The binder covers a surface of loops and neighbouring helices on a CoA-binding domain-containing protein from Lipomycetaceae. Prolines, glycines and a tyrosine lie on this surface, with lysines along one side.

Target sequence: MSIEPLRQFFSARVYAVVGASPDPTKYGNKVLKWYLYHKLPATGINPREVIIYGVQSLSSVSALLNQSGAEHISVSVITPPRVSEVLLKEINELGDKVKGVWFQPGSFDDATLDAARDGLNVIAGGRCILVEGENGLRAAANL

Starting minibinder, 77 residues: MLERLDEILERAITNMPRLKEFMEEFQELAVSAVKEGEVSHDDVLKLLAKHRKKLSEKDREAFDKEFNRVMREVLHN

A model of the two together, with the target as the first chain:
């Protein structure tokens, strides 16, 4: 797999963590923590809109993009495949504002991936941001 | 329990023609261990990622299908 999808992913100004949880034992919590540790502006997306690590969660990717005023956003996804599929309806409508969607292991199936519009930068498979994210950050910094 | 899970994955990656059999065994044990509180979601993820790194790109493609399926069951069931 090439590094270019990760480089594009990390070219965004803000990041959404869909499925972020306040529970530190959950995968979605650890992903949000990773962003914050690397000083990236990340916000949890969850229906309860809880505060996690002092960051107020929002209900949608669109809400985060609108609140931030950023031109581009990238999205990490830790949700059941059916939820991920529904999320892609919103992502597809946002068009080129989304620099990448990273489905963490367990967050997709074939139906999920089939829902992505042509040209969307989708990172999926056994690729985990906790493992590969630093390499992607380095690649983006060398632009 | 982590040792048992690790041994199953070692067998899986050293016998790729039987990958699905070993990954089904892994999944059953991992799901049970998570439900009983013996291991965390993160423990399961780390073991899978560790063994994934040992594989060629071709073998990773096959492994990743099983990796994703296992994590679907571990995280959402």
């Amino acid at each position: 797999m090439s590094i270019e999808p990760l480089r594009q992913f990390f070219s965004a100004r803000v990041y959404a963590v869909v499925g972020a949880s306040p529970d530190p034992t959950k995968y979605g919590n650890k992903v949000l923590k990773w962003y914050l540790y690397h000083k990236l502006p990340a916000t949890g997306i969850n229906p309860r809109e809880v505060i996690i690590y002092g960051v107020q969660s929002l209900s949608s990717v669109s809400a985060l993009l609108n609140q931030s005023g950023a031109e581009h956003i990238s999205v990490s996804v830790i949700t059941p495949p059916r939820v991920s599929e529904v999320l892609l309806k919103e992502i597809n409508e946002l068009g080129d504002k989304v620099k990448g969607v990273w489905f963490q292991p367990g967050s997709f199936d074939d139906a999920t991936l089939d829902a992505a519009r042509d040209g969307l930068n989708v990172i999926a498979g056994g690729r985990c941001i906790l493992v590969e994210g630093e390499n992607g950050l380095r690649a983006a910094a060398n632009l | 329990m982590l040792e048992r899970l690790d041994e199953i994955l070692e067998r899986a990656i050293t016998n790729m023609p039987r990958l699905k059999e070993f990954m089904e065994e892994f999944q059953e044990l991992a799901v049970s261990a998570v439900k009983e509180g013996e291991v965390s979601h993160d423990d399961v993820l780390k073991l899978l990622a560790k063994h994934r790194k040992k594989l060629s790109e071709k073998d990773r493609e096959a492994f990743d299908k099983e990796f994703n399926r296992v994590m679907r069951e571990v995280l959402h069931n």

All structures and outcomes here are computed predictions, with no affinity measurements behind them. The binder meets the target with its third and fourth helices. Every mutation is in the binder, and each variant is compared with the parent sequence, meaning the best design up to that point.

## Variant 1: p.Phe67Tyr

Q: Does predicted binding rise after p.Phe67Tyr in helix 4?

A: No, it falls. Both rings rest against target Pro105 and Gly126, so the contacts alone do not explain the loss. The added hydroxyl may be costly to bury.

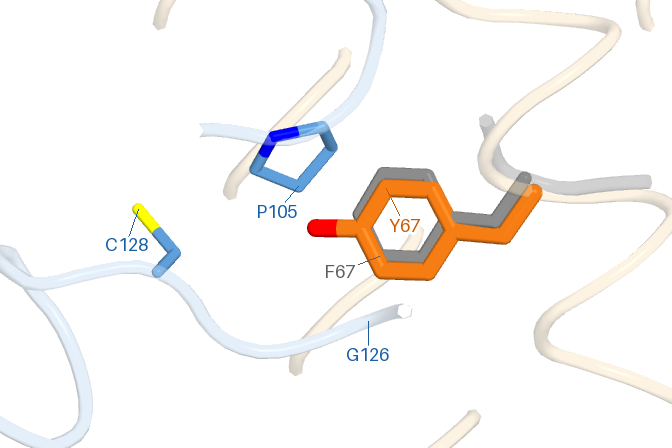
The p.Phe67Tyr site, with the old side chain gray, the new one orange, and target Pro105, Gly126 and Cys128 blue. These views use one predicted model apiece and draw its polar contacts as dashes; the text follows the consensus of the predictions, so the two can differ.

## Variant 2: p.Met71Leu

Q: Does p.Met71Leu in helix 4 retain, exceed or fall short of the parent sequence's predicted binding?

A: It falls far short. Met71 lies against target Pro105, whereas the leucine variant has no reliable bound arrangement. A shorter, branched side chain may fit the proline poorly despite being hydrophobic.

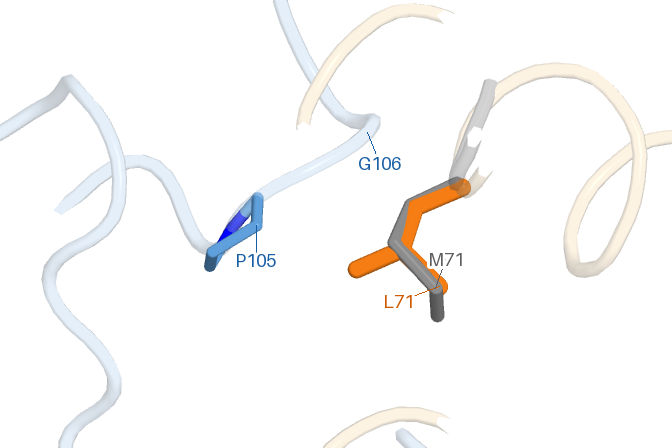
The p.Met71Leu site beside target Pro105 and Gly106.

## Variant 3: p.His41Arg

Q: What does p.His41Arg in helix 3 mean for target engagement?

A: Weaker engagement is predicted. His41 only grazes target Thr25 and Lys26. Arginine brings a positive charge near that lysine, so repulsion is a likely cause.

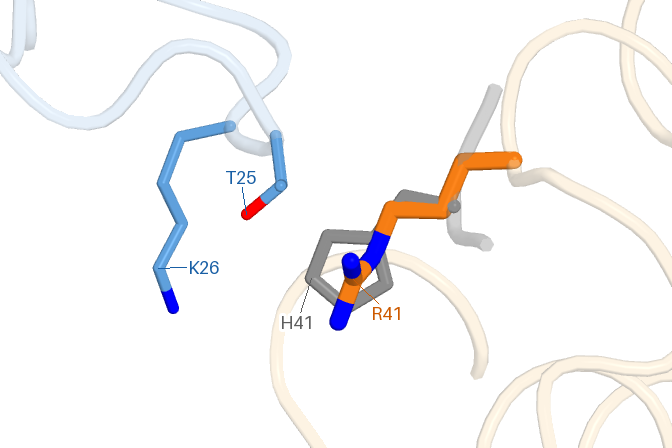
The p.His41Arg site beside target Thr25 and Lys26.

## Variant 4: p.Met71His

Q: Does p.Met71His in helix 4 loosen the binder's hold?

A: Yes, the modelled hold is much reduced. The variant cannot be placed with confidence. With both leucine and histidine faring badly, target Pro105 seems to favor methionine's flexible, nonpolar chain.

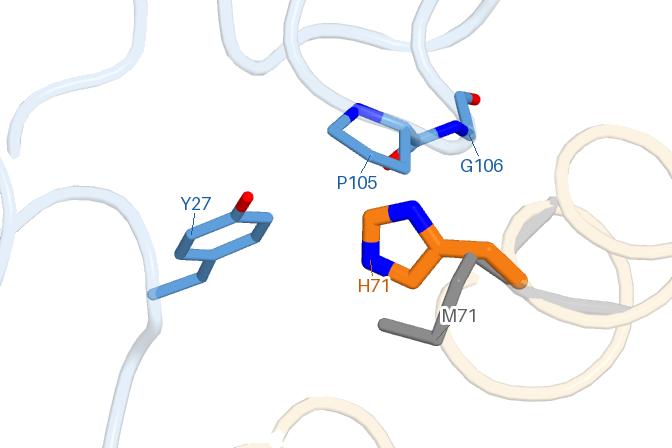
The p.Met71His variant overlaid on the parent's pose, with target Tyr27, Pro105 and Gly106.

## Variant 5: p.Leu45Trp and p.His76Thr

Q: Does predicted binding rise with p.Leu45Trp in helix 3 plus p.His76Thr in helix 4?

A: No, it falls sharply. In the parent sequence, Leu45 touches target Tyr27, Pro105 and Cys128, while His76 meets target Thr79 and Pro80 and hydrogen-bonds to the Gly106 backbone. The variant yields no dependable complex. Tryptophan may be too large or threonine too short, but their effects cannot be separated.

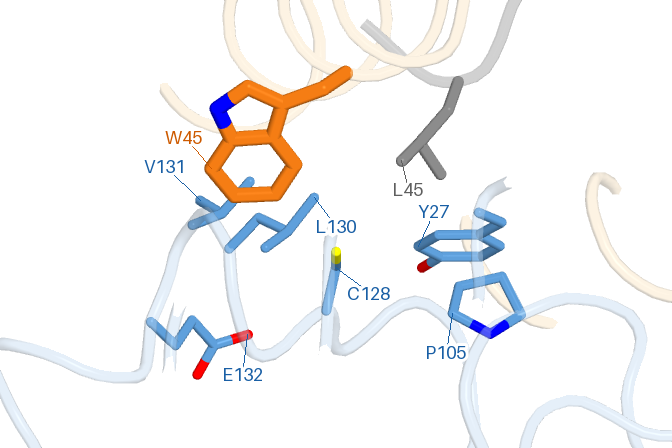
The p.Leu45Trp site overlaid on the parent's pose, with target Tyr27, Pro105, Cys128 and Leu130.

## Variant 6: p.Asp64Thr

Q: Does p.Asp64Thr in helix 4 match, beat or trail the parent sequence in predicted binding?

A: It trails by a wide margin. Asp64 lies against target Gly125 and Gly126, hydrogen-bonding to the latter's backbone. Threonine may be unable to reproduce that bond, though the variant's placement is too uncertain to tell.

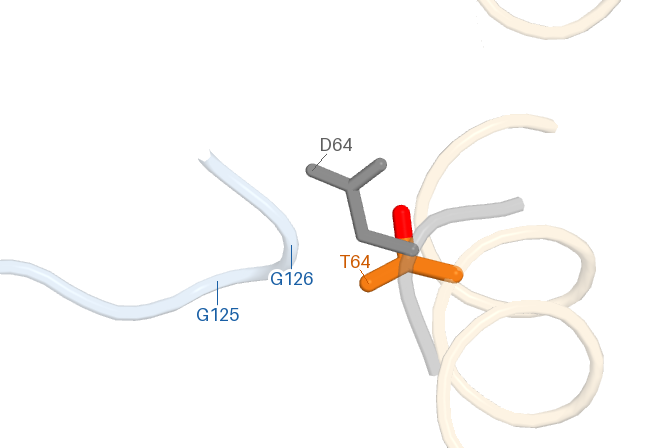
The p.Asp64Thr site beside target Gly125 and Gly126.

## Variant 7: p.His76Phe

Q: How is p.His76Phe in helix 4 expected to affect engagement?

A: Stronger engagement is predicted. Phenylalanine gives up histidine's hydrogen bond to target Gly106, keeps target Thr79 and Pro80, and also reaches Ile78. Broader nonpolar packing apparently outweighs the lost bond. The mutation is carried forward.

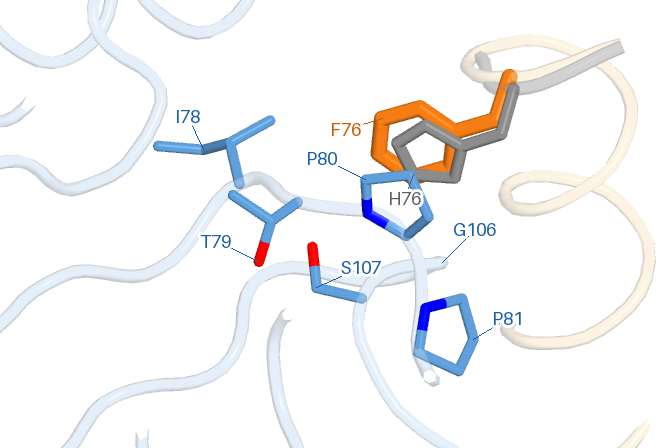
The p.His76Phe site beside target Ile78, Thr79, Pro80 and Gly106.

## Variant 8: p.Arg52Ser

Q: Does p.Arg52Ser in helix 3 reduce the hold on the target?

A: Yes, the predicted hold is far weaker. Arg52 leans on target Gly126 and hydrogen-bonds to its backbone, while serine, probably too short, makes no lasting contact. Elsewhere, binder Leu45 loses target Cys128, and binder Phe67 loses target Gly126.

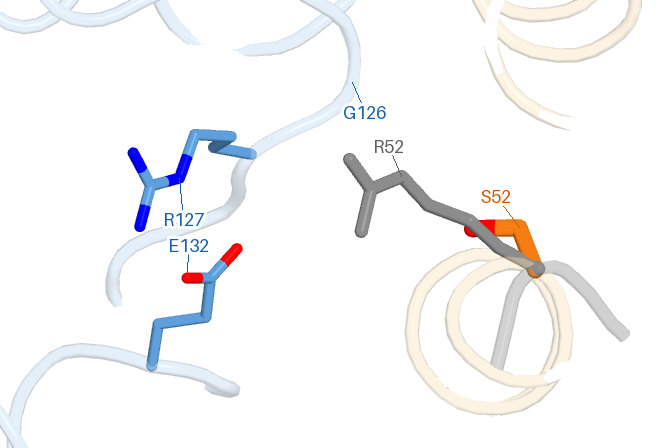
The p.Arg52Ser site with target Gly126, Arg127 and Glu132.

## Variant 9: p.Pro17Gly and p.Lys46Phe

Q: Does computed binding rise after p.Pro17Gly in a loop and p.Lys46Phe in helix 3?

A: Yes, it rises. Lys46 has no stable target partner, but Phe46 settles against the target's hydrophobic Leu130 and Val131. Binder Asp42 also gains a salt bridge to target Lys30, and binder Phe76 reaches target Gly106. Position 17 makes no steady contact either way, so Phe46 is the likelier contributor, although neither mutation is tested alone. Both are carried forward.

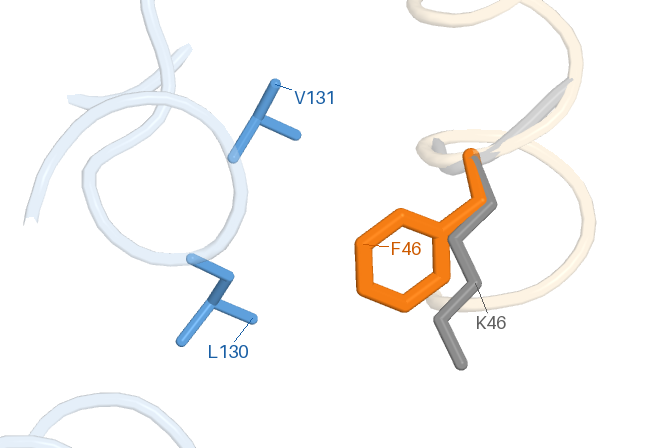
The p.Lys46Phe site beside target Leu130 and Val131.

## Variant 10: p.Leu45Gln and p.Leu75Phe

Q: With p.Leu45Gln in helix 3 and p.Leu75Phe in helix 4, does predicted binding equal, exceed or fall short of the parent sequence's?

A: It falls far short. Both leucines touch target Tyr27 in the parent sequence, and no trustworthy pose emerges once they are replaced. Glutamine's polarity, phenylalanine's bulk or both could be responsible.

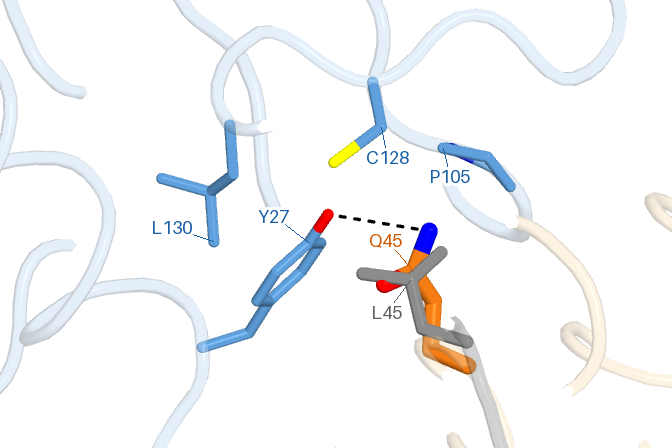
The p.Leu45Gln site with target Tyr27, Pro105, Cys128 and Leu130.

## Variant 11: p.Arg52Thr

Q: What follows for engagement from p.Arg52Thr in helix 3?

A: It is predicted to weaken. Threonine loses arginine's packing and hydrogen bond at target Gly126 and finds no steady replacement. As with serine, insufficient reach is a plausible reason.

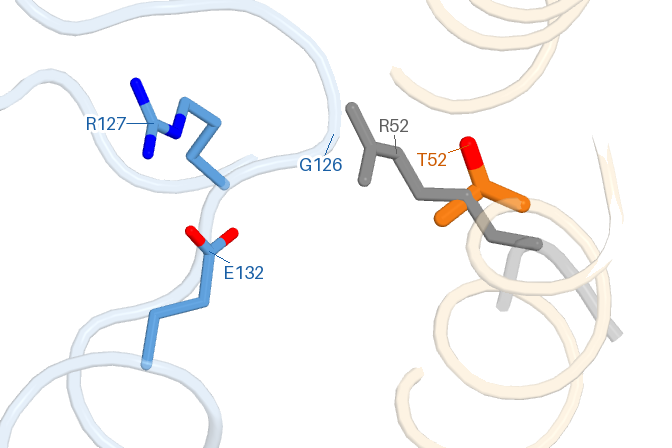
The p.Arg52Thr site with target Gly126, Arg127 and Glu132.

## Variant 12: p.Leu75Phe

Q: Does p.Leu75Phe alone, in helix 4, loosen the hold?

A: Yes, the computed hold drops greatly. Either side chain touches target Tyr27, so the contacts leave the loss unexplained. This mutation could account for variant 10 by itself, though that does not clear the glutamine.

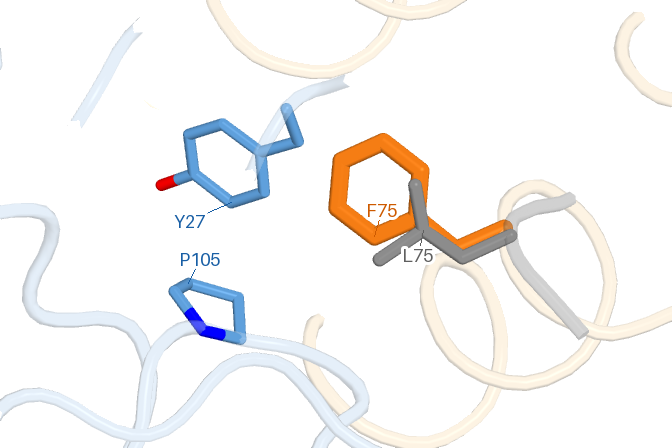
The p.Leu75Phe site beside target Tyr27 and Pro105.

## Variant 13: p.Arg52Leu

Q: Is binding predicted to rise after p.Arg52Leu in helix 3?

A: No, it falls steeply. Leucine only brushes target Gly126 and cannot supply arginine's hydrogen bond, and binder Asp64 stops packing against that glycine too. The position appears to need both length and a hydrogen-bond donor.

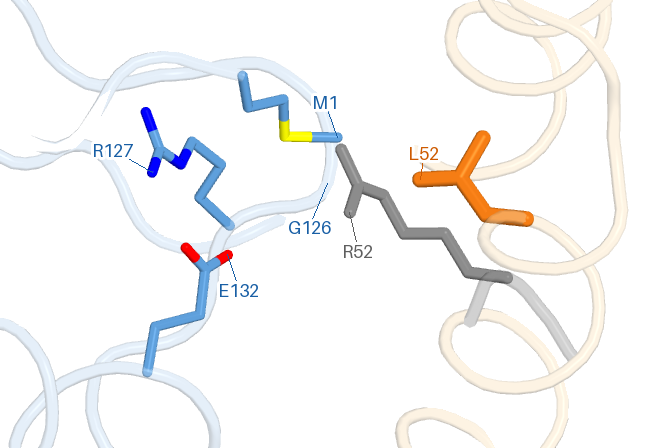
The p.Arg52Leu site with target Met1, Gly126, Arg127 and Glu132.

## Variant 14: p.Asp42Met

Q: Does p.Asp42Met in helix 3 retain, exceed or fall short of the parent sequence's modelled binding?

A: It exceeds it. Methionine forfeits the salt bridge to target Lys30 but still lies against that residue and adds target Tyr27. Exposed salt bridges often contribute little, so the extra packing may be worth more, even though binder Leu45 loses target Cys128. The mutation is carried forward.

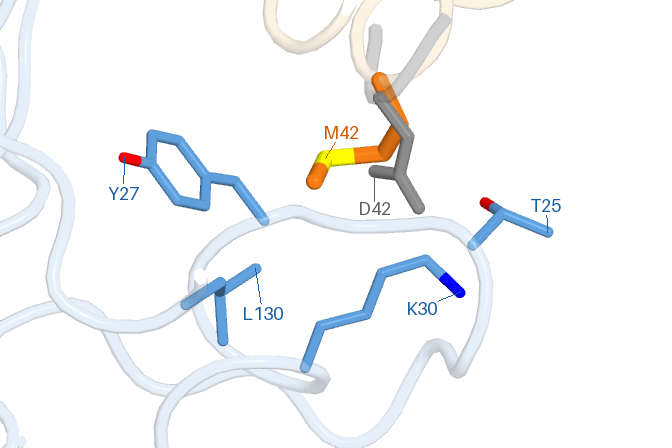
The p.Asp42Met site with target Thr25, Tyr27, Lys30 and Leu130.

## Variant 15: p.Met42Trp

Q: What consequence does p.Met42Trp in helix 3 have for engagement?

A: Much weaker engagement is expected. Tryptophan keeps target Lys30 but trades Tyr27 for Leu130. Its large, rigid ring probably cannot settle against the tyrosine as methionine does.

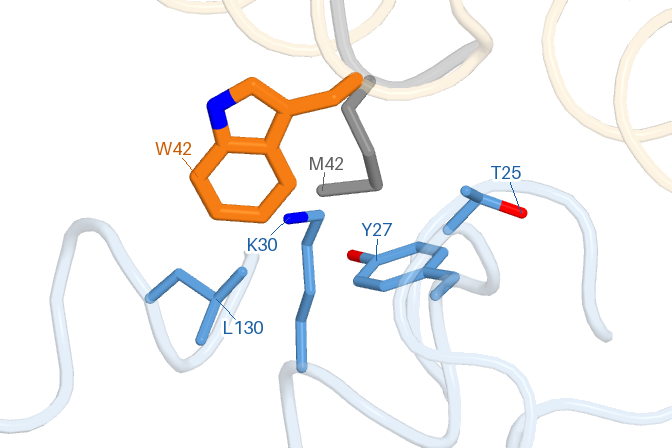
The p.Met42Trp site with target Thr25, Tyr27, Lys30 and Leu130.

## Variant 16: p.Asp64His

Q: Does p.Asp64His in helix 4 weaken the binder's grip?

A: Yes, the predicted grip is reduced. Histidine stays against target Gly125 and Gly126 but lacks aspartate's backbone hydrogen bond, suggesting that the bond matters here.

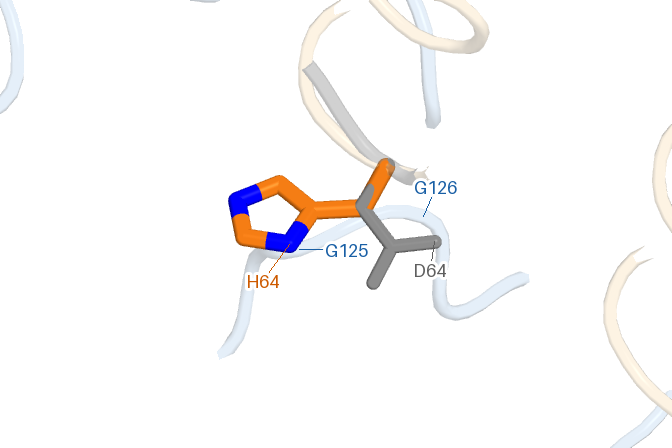
The p.Asp64His site beside target Gly125 and Gly126.

## Variant 17: p.Leu45Glu

Q: Does modelled binding rise after p.Leu45Glu in helix 3?

A: No, it falls a long way. Glutamate keeps target Tyr27 but exchanges Pro105 for Cys128. Binder Phe46 also loses target Leu130, and binder Phe76 loses target Ile78. A charge in this nonpolar patch probably unsettles the wider interface.

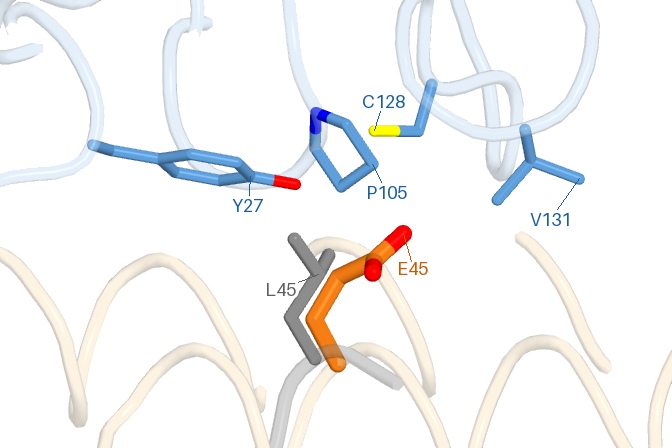
The p.Leu45Glu site with target Tyr27, Pro105, Cys128 and Val131.

## Variant 18: p.Arg72Pro and p.Phe76Ile

Q: Does a variant with p.Arg72Pro and p.Phe76Ile, both in helix 4, match, beat or trail the parent sequence in predicted binding?

A: It trails far behind. In the parent sequence, Arg72 meets target Pro81 and Gly106, and Phe76 covers target Ile78, Thr79 and Pro80. The variant has no convincing bound position. Proline may disrupt the helix and isoleucine may cover less surface, but neither effect is isolated.

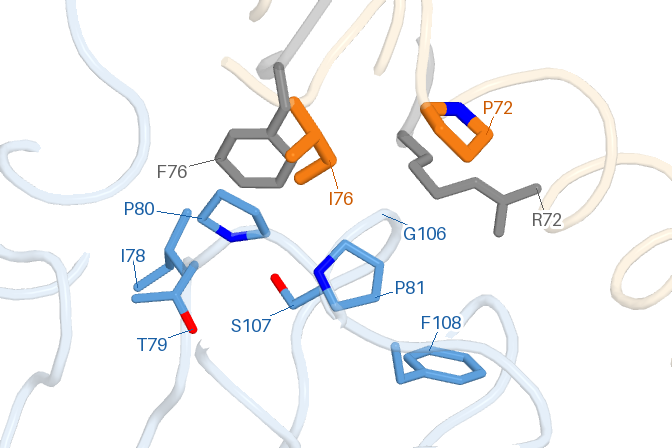
The p.Arg72Pro and p.Phe76Ile variant overlaid on the parent's pose, with target Ile78 to Pro81 and Gly106 to Phe108.

## What the target asks of a binder

The best design overall is variant 14, which carries p.Pro17Gly, p.Asp42Met, p.Lys46Phe and p.His76Phe. Its predicted binding is far better than the starting design's, and its interface is modelled with confidence.

Final sequence: MLERLDEILERAITNMGRLKEFMEEFQELAVSAVKEGEVSHMDVLFLLAKHRKKLSEKDREAFDKEFNRVMREVLFN

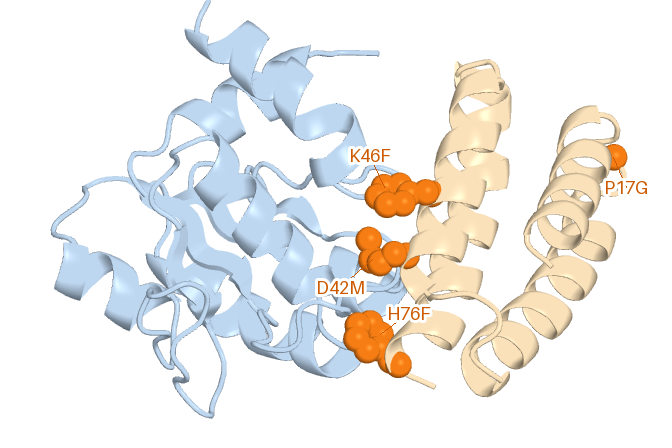
The final complex, with the target pale blue, the binder pale orange and side chains that differ from the start as orange spheres.

The predictions favor well-fitted nonpolar side chains around target Tyr27 and Pro105: methionine at binder positions 42 and 71, leucine at 45 and 75, and phenylalanine at 67. They also favor binder Phe76 against target Ile78 to Pro80 and, on the evidence of a paired change, binder Phe46 against target Leu130 and Val131.

At the target's Gly126 backbone, they favor hydrogen bonds from binder Arg52 and Asp64. The final model also has binder His41 bonding to the backbone of target Thr25 and Tyr27. Binder Asn68 does likewise with target Gly106 and Phe108, and binder Glu57 with target Met1, though neither position is varied.

The predictions argue against larger rings at binder positions 42 and 75, a hydroxyl on the ring at 67, negative charge at 45, and arginine at 41 near target Lys26. They also disfavor every tested replacement of binder Arg52, Asp64 and Met71, and, less certainly, proline within helix 4.